The target is a C2 domain-containing protein from Mucorales.

Target sequence: MFHSAPAGTLNVTLVEGKNLHGEDLVGKNDPYVELWLNKDYKQRSETVQDNNNPVWNKTFTFQINQGSSEHKLYFKVCDKDKVGEDKIGDGHLNISEVFKNQELDTWGDLPAKMGLSSHGKLHFIISFTPSM

Starting nanobody (VHH), numbered sequentially along the chain: EVQLVESGGGVVQPGGSLRLSCVASRIGYSLQIAAWYRQTPGNQRDWLATIFPGGRTYYADSVKGRFTVSRDNAKNTVYLQMNSLRPEDTALYYCRDNIHEYWGQGTLVTVSS

Co-folded model of the target and the binder:
Amino acid sequence: MFHSAPAGTLNVTLVEGKNLHGEDLVGKNDPYVELWLNKDYKQRSETVQDNNNPVWNKTFTFQINQGSSEHKLYFKVCDKDKVGEDKIGDGHLNISEVFKNQELDTWGDLPAKMGLSSHGKLHFIISFTPSM
Amino acid sequence: EVQLVESGGGVVQPGGSLRLSCVASRIGYSLQIAAWYRQTPGNQRDWLATIFPGGRTYYADSVKGRFTVSRDNAKNTVYLQMNSLRPEDTALYYCRDNIHEYWGQGTLVTVSS
């Protein structure tokens, strides 16, 4: 239905990744994550070297305008190790529930093409603090 | 500026317990997403546990089952209960505000026989 978010601060904690792997499924990655509500304002994590199950425990802050329609968190996982920054996978989460319940603990999948195994998943804990 | 002040460190024998506290010192400031880290000399800080405003917690595998993080919002305080301590738990323990990225100065825990 309608969800008129009040103005406030959205805190997205990127806890960890599990079983991150690219198209070729070999070797360990140097993963980092880009995430955004709006592609004009992306934020990124540090790179965790040589680890397909990285722990970041990093909180990203986004400002939410009153009545915002930005109800999806987009994310992309890249491997810093290869030639340039190769994409491991991407995905998104519907976060509209967080504006009512103020907290969401969930995993975001990194879907694979053609019904193969996923490229792993990311653990997010998302909270919302309304402004007065 | 906000100061996070850790306390409760000390010397204990293996198998012992300690409870660390982290209090934020500024009126009107609320510690929301808090984390505990530890550091040994020459190494990076290792994440241990995070606690959220609603009380949800989550832990590094190395301490799961032995360490418990909790909070008292009325006192603006976060705790780390450490049980079944081992010599490898010897470290400087830090509290962190995950939103504003403030760190305390740390409290030393020494586990020795």

All structures and binding outcomes described here were computed rather than measured.

## Variant 1: F52→I and R56→I

Making F52→I and R56→I together in the binder's CDR2 reduced predicted binding. F52 had rested against target T13 and I125, whereas I52 lay against E103 and I125. R56 had formed a salt bridge with target D105, and the uncharged I56 only grazed that residue and E103. Losing either the aromatic ring or the charge pair could have been responsible. The starting design remained the current lead.

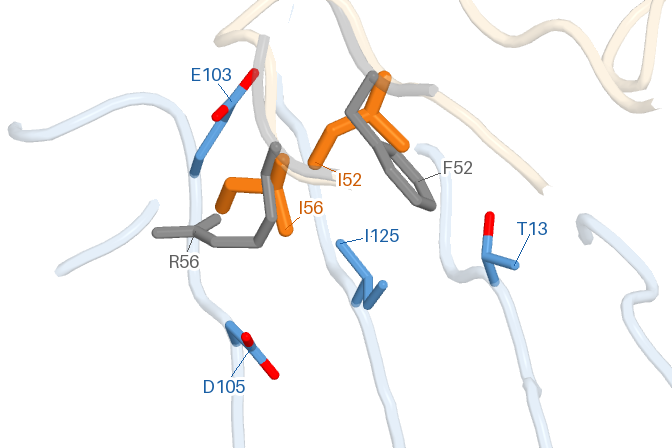
F52→I and R56→I, with old side chains in gray, new ones in orange, and target T13, E103, D105 and I125 in blue. Dashes in these pictures mark polar contacts in a single prediction; the text counts only contacts that most of the models share.

## Variant 2: N98→D

With N98→D in CDR3, predicted affinity decreased sharply. N98 had hydrogen-bonded to target T59 and the backbone of target N57, and the variant could not be placed reliably on the target. Aspartate has nearly the same shape as asparagine, but it is charged and lacks the amide NH2, so this site may need a neutral hydrogen-bond donor.

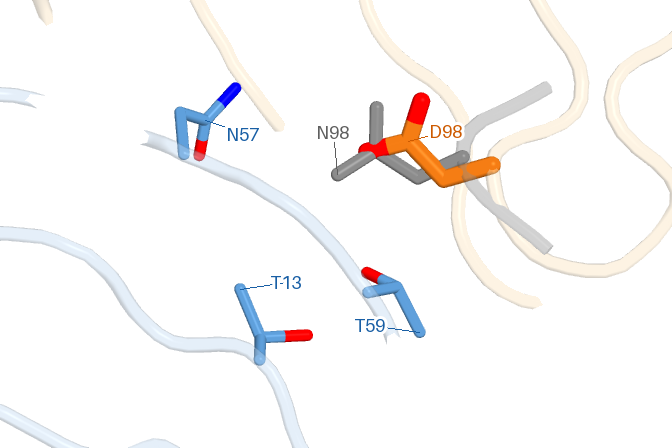
N98→D beside target T13, N57 and T59.

## Variant 3: E101→D

The CDR3 replacement E101→D made the modelled interaction much weaker. E101 had formed a salt bridge with target K58, while the variant gave no dependable binding geometry. Aspartate keeps the negative charge but is one methylene shorter, which suggests that reaching the lysine mattered.

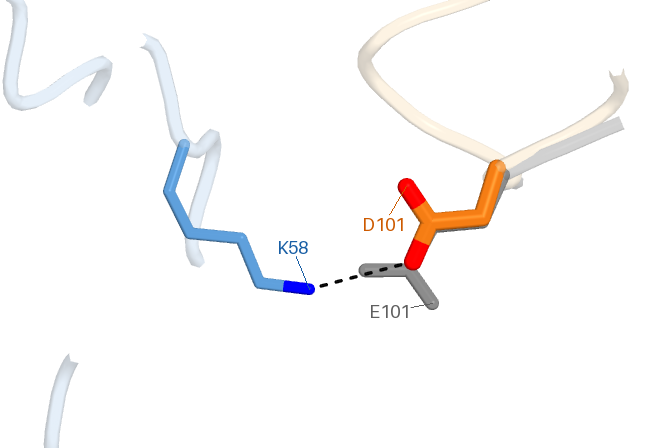
E101→D next to target K58.

## Variant 4: I33→G

Predicted binding was greatly reduced by I33→G in CDR1. I33 had only brushed target N11, T13, T59 and S127, yet without it the position of the nanobody became uncertain. Such light contacts do not explain so large an effect. Glycine may have left a gap or loosened the loop.

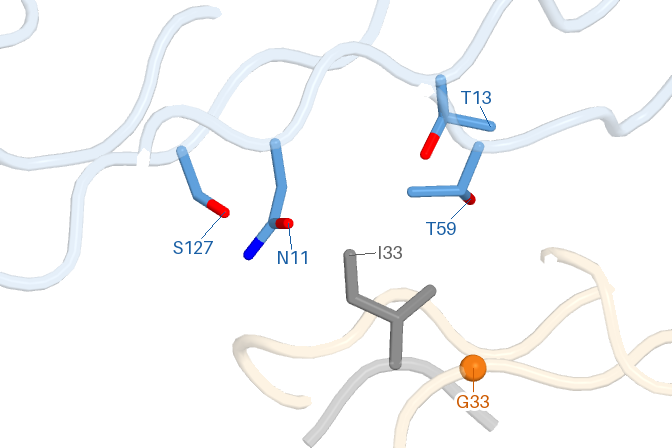
I33→G with target N11, T13, T59 and S127.

## Variant 5: G28→I and G54→R

Combining G28→I in CDR1 with G54→R in CDR2 improved predicted binding. Position 28 had no consistent target contact before or after. G54 had skimmed target E103, and the long arginine now reached target Q102 with a hydrogen bond. Nearby, binder R56 gained packing against target I125, and binder Y58 gained a hydrogen bond to target E16.

The contacts make R54 the likelier contributor, although neither replacement was tested alone. Both were carried forward in the current lead.

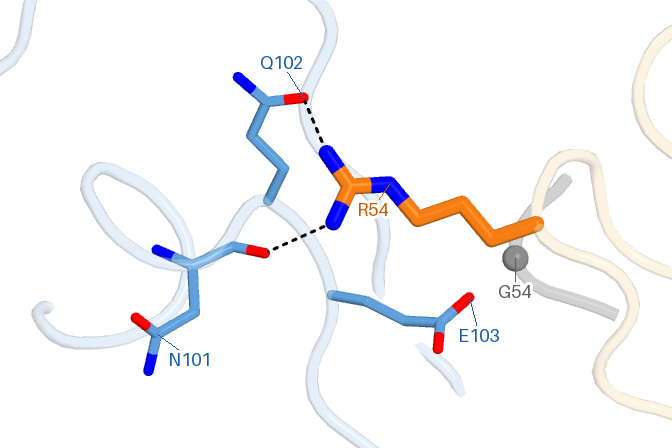
G54→R near target N101, Q102 and E103.

## Variant 6: F52→Y

F52→Y in CDR2 caused a large decrease in predicted affinity relative to the new lead. The phenylalanine had packed against target T13 and I125, and no trustworthy arrangement emerged with tyrosine. The added hydroxyl may have been too bulky or too polar for this largely nonpolar contact.

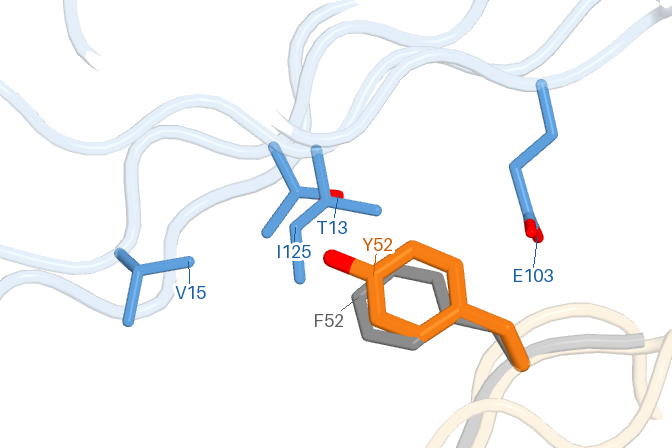
F52→Y laid onto the earlier design's pose, with target T13, V15, E103 and I125.

## Variant 7: N98→L

The modelled interaction got far weaker with N98→L in CDR3. In the current lead, N98 hydrogen-bonded to target T59 and to both the backbone and side chain of target N57. The leucine variant had no well-defined placement. Leucine is roughly similar in size, but its side chain cannot hydrogen-bond, so filling the space was apparently not enough.

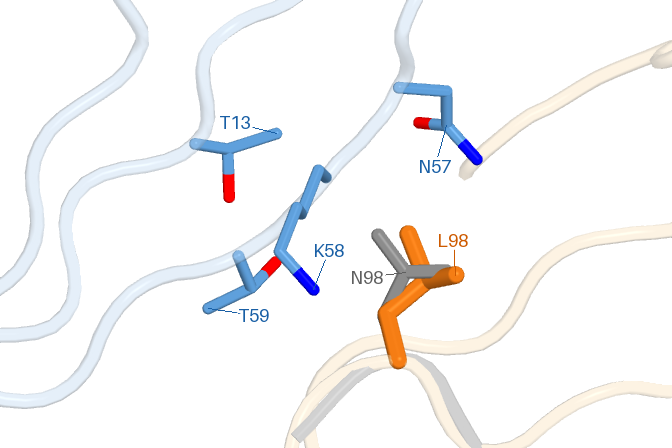
N98→L superimposed on the earlier design's pose, with target T13, N57, K58 and T59.

## Variant 8: R56→H

Predicted affinity increased with R56→H in CDR2. Arginine had lain against target E103, D105 and I125, forming salt bridges with the acidic pair. Histidine kept that packing and hydrogen-bonded to D105, while binder W47 gained contact with target V15.

Salt bridges were evidently not essential here, and a compact polar ring may fit this mixed acidic and hydrophobic patch better than a long, flexible chain. This variant became the current lead.

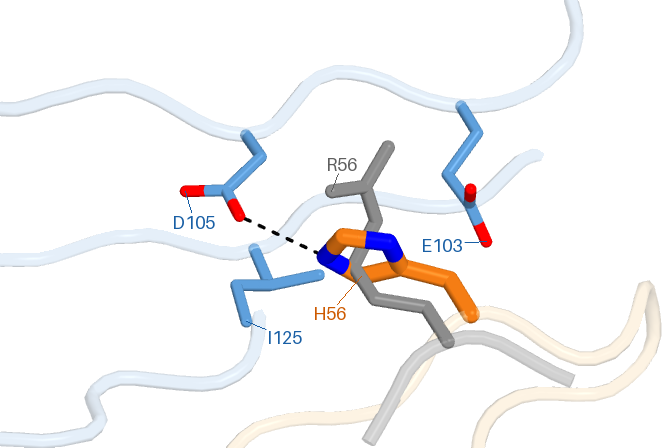
R56→H with target E103, D105 and I125.

## Variant 9: P53→R

After P53→R in CDR2, predicted binding was strongly reduced. Proline had made only glancing contact with target S127, and arginine found no lasting partner. Binder H56 also lost its packing against target D105. Because proline restricts the backbone, its role may have been to hold neighboring CDR2 residues in position.

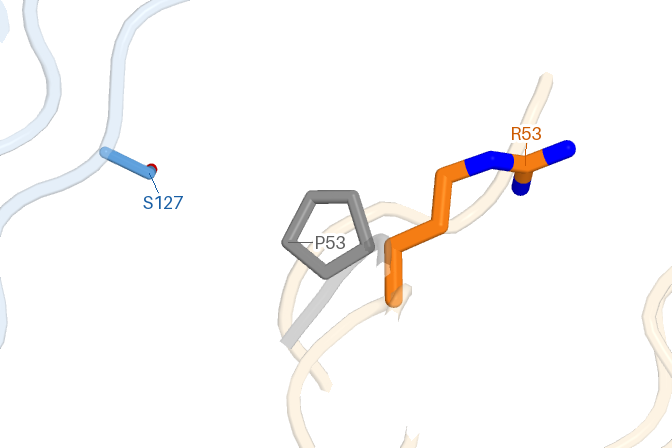
P53→R near target S127.

## Variant 10: F52→W and H56→R

Pairing F52→W with the reversion H56→R made the modelled interaction much weaker. In the lead, F52 covered target T13 and I125, and H56 sat against target E103, D105 and I125 with a hydrogen bond to D105. The variant's complex was too uncertain to assign contacts. Arginine at 56 had allowed a defined interface earlier, so the bulky tryptophan is the main suspect, though its effect was not isolated.

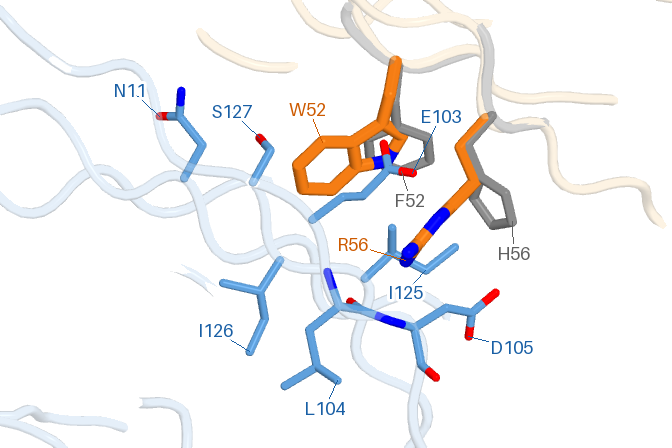
F52→W and H56→R laid onto the earlier design's pose, with target residues including N11, E103, D105, I125 and S127.

## Variant 11: P53→K and R96→K

Predicted affinity decreased steeply when P53→K in CDR2 was combined with R96→K in CDR3. K53 gave up proline's faint contact with target S127 and made no stable new one. Position 96 touched target N57 only lightly with either side chain. These contacts explain little. Removing P53 may again have disturbed CDR2, but the replacement at 96 could also have contributed.

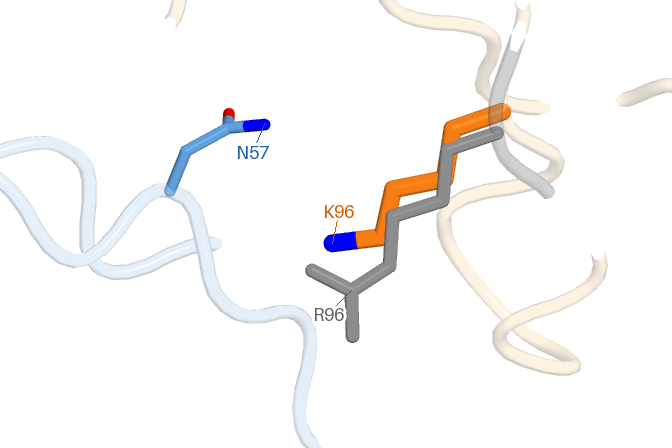
R96→K beside target N57.

## Variant 12: N98→Q

N98→Q in CDR3 greatly reduced predicted binding. Glutamine kept the hydrogen bond to target T59 but lost those to target N57. Binder Y37 also lost its hydrogen bond to N57, and binder W47 no longer packed against target V15. The same amide on a longer arm probably could not fit without shifting the surrounding interface.

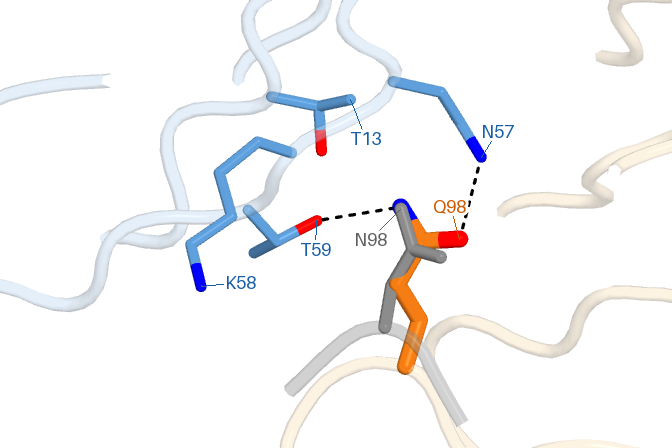
N98→Q among target T13, N57, K58 and T59.

## Variant 13: E101→D

E101→D was tried again, now on the lead carrying I28, R54 and H56, and the modelled interaction got weaker. The salt bridge to target K58 disappeared, leaving D101 without a regular target contact, and binder R96 ended up close to the similarly charged K58. Glutamate's extra length may serve both to reach the lysine and to offset that repulsion.

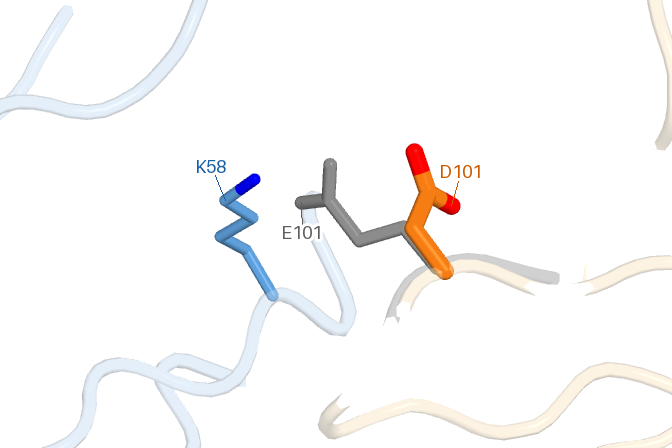
E101→D shown with target K58.

## Variant 14: I33→Y

I33→Y in CDR1 brought a large decrease in predicted affinity. In this lead, I33 packed against target N11, whereas the tyrosine variant had no convincing bound arrangement. Taken with the glycine result, this suggests a space suited to a medium-sized aliphatic side chain, which a large ring would crowd.

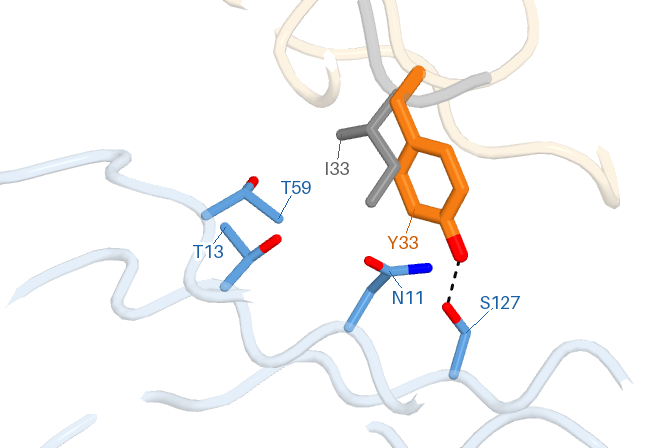
I33→Y beside target N11, T13, T59 and S127.

## Variant 15: R54→N

Predicted binding was much reduced with R54→N in CDR2. The hydrogen bond from position 54 moved from target Q102 to E103. Binder H56 likewise switched its hydrogen bond from target D105 to E103, and binder Y58 picked up D105. Farther away, binder I33 and W47 lost their packing against target N11 and V15, respectively. The shorter side chain seems to have favored a rearranged interface whose new hydrogen bonds did not repay the lost contacts.

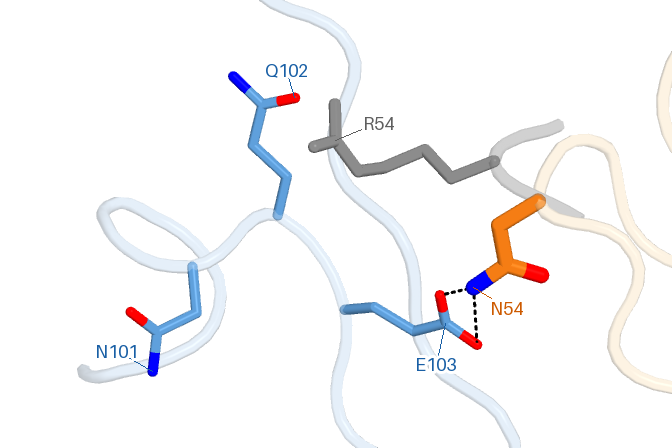
R54→N with target N101, Q102 and E103.

## Variant 16: Y58→V

With Y58→V in CDR2, the modelled interaction got stronger. Tyrosine had packed against target V15, H123 and I125 and hydrogen-bonded to target E16. Valine kept only the hydrophobic contacts with V15 and I125, while binder framework residue D61 gained a salt bridge to target K18. The smaller side chain may have let this edge of the nanobody settle more favorably. The replacement was kept.

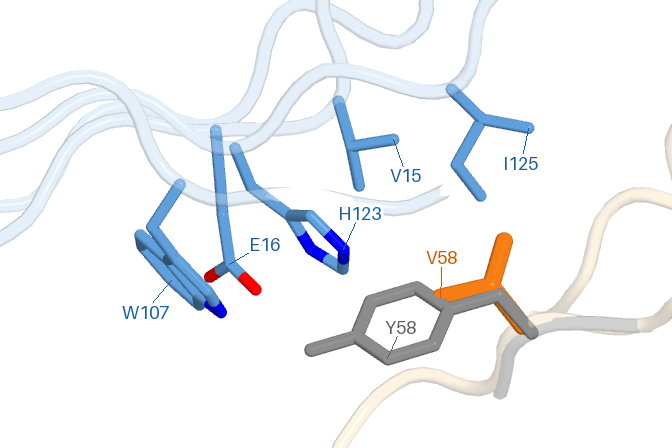
Y58→V with target V15, E16, W107, H123 and I125.

## The final design and what the predictions favor

Variant 16 was the best overall. It carried G28→I, G54→R, R56→H and Y58→V, and its predicted binding was greatly improved over the start, with a confidently modelled interface.

Final sequence: EVQLVESGGGVVQPGGSLRLSCVASRIIYSLQIAAWYRQTPGNQRDWLATIFPRGHTVYADSVKGRFTVSRDNAKNTVYLQMNSLRPEDTALYYCRDNIHEYWGQGTLVTVSS

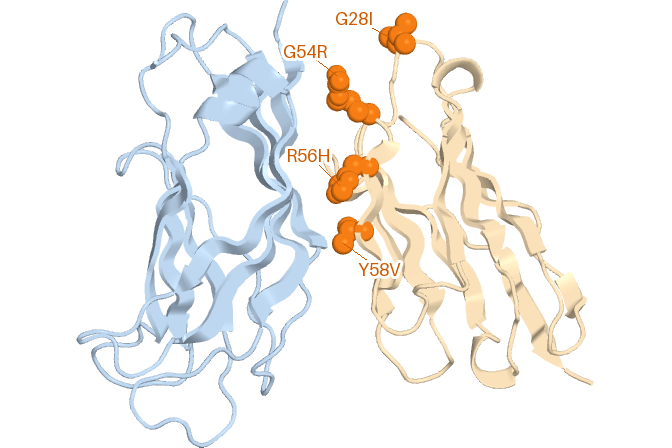
The whole final complex, with the target in pale blue, the binder in pale orange and side chains that differ from the start as orange spheres.

The predictions favor a binder that meets this target's strands with closely fitted polar groups and moderately sized hydrophobic ones. The polar side centers on target N57, which in the final model hydrogen-bonded with binder Y37, T50, R96 and N98. Asparagine is preferred at 98, where it also engaged target T59, and changing its charge, polarity or length sharply reduced predicted binding. Position 101 favors glutamate, long enough to pair with target K58, and binder D61 offers a similar acidic partner for target K18.

The hydrophobic side centers on target T13, V15 and I125. Here the predictions favor phenylalanine at binder position 52 and a compact valine at 58, supported by framework W47 against target V15, V55 and N57, and by isoleucine at 33 against target N11. Alongside, histidine at 56 suits target E103, D105 and I125, and arginine at 54 has the reach for target Q102. Binder I28 was carried along without any demonstrated role.

The predictions argue against putting a hydroxyl, and probably a larger ring, at binder position 52, shortening the side chains at 54 or 101, or making position 33 much smaller or larger. They also favor keeping P53 over a long basic residue, even though the proline itself hardly met the target.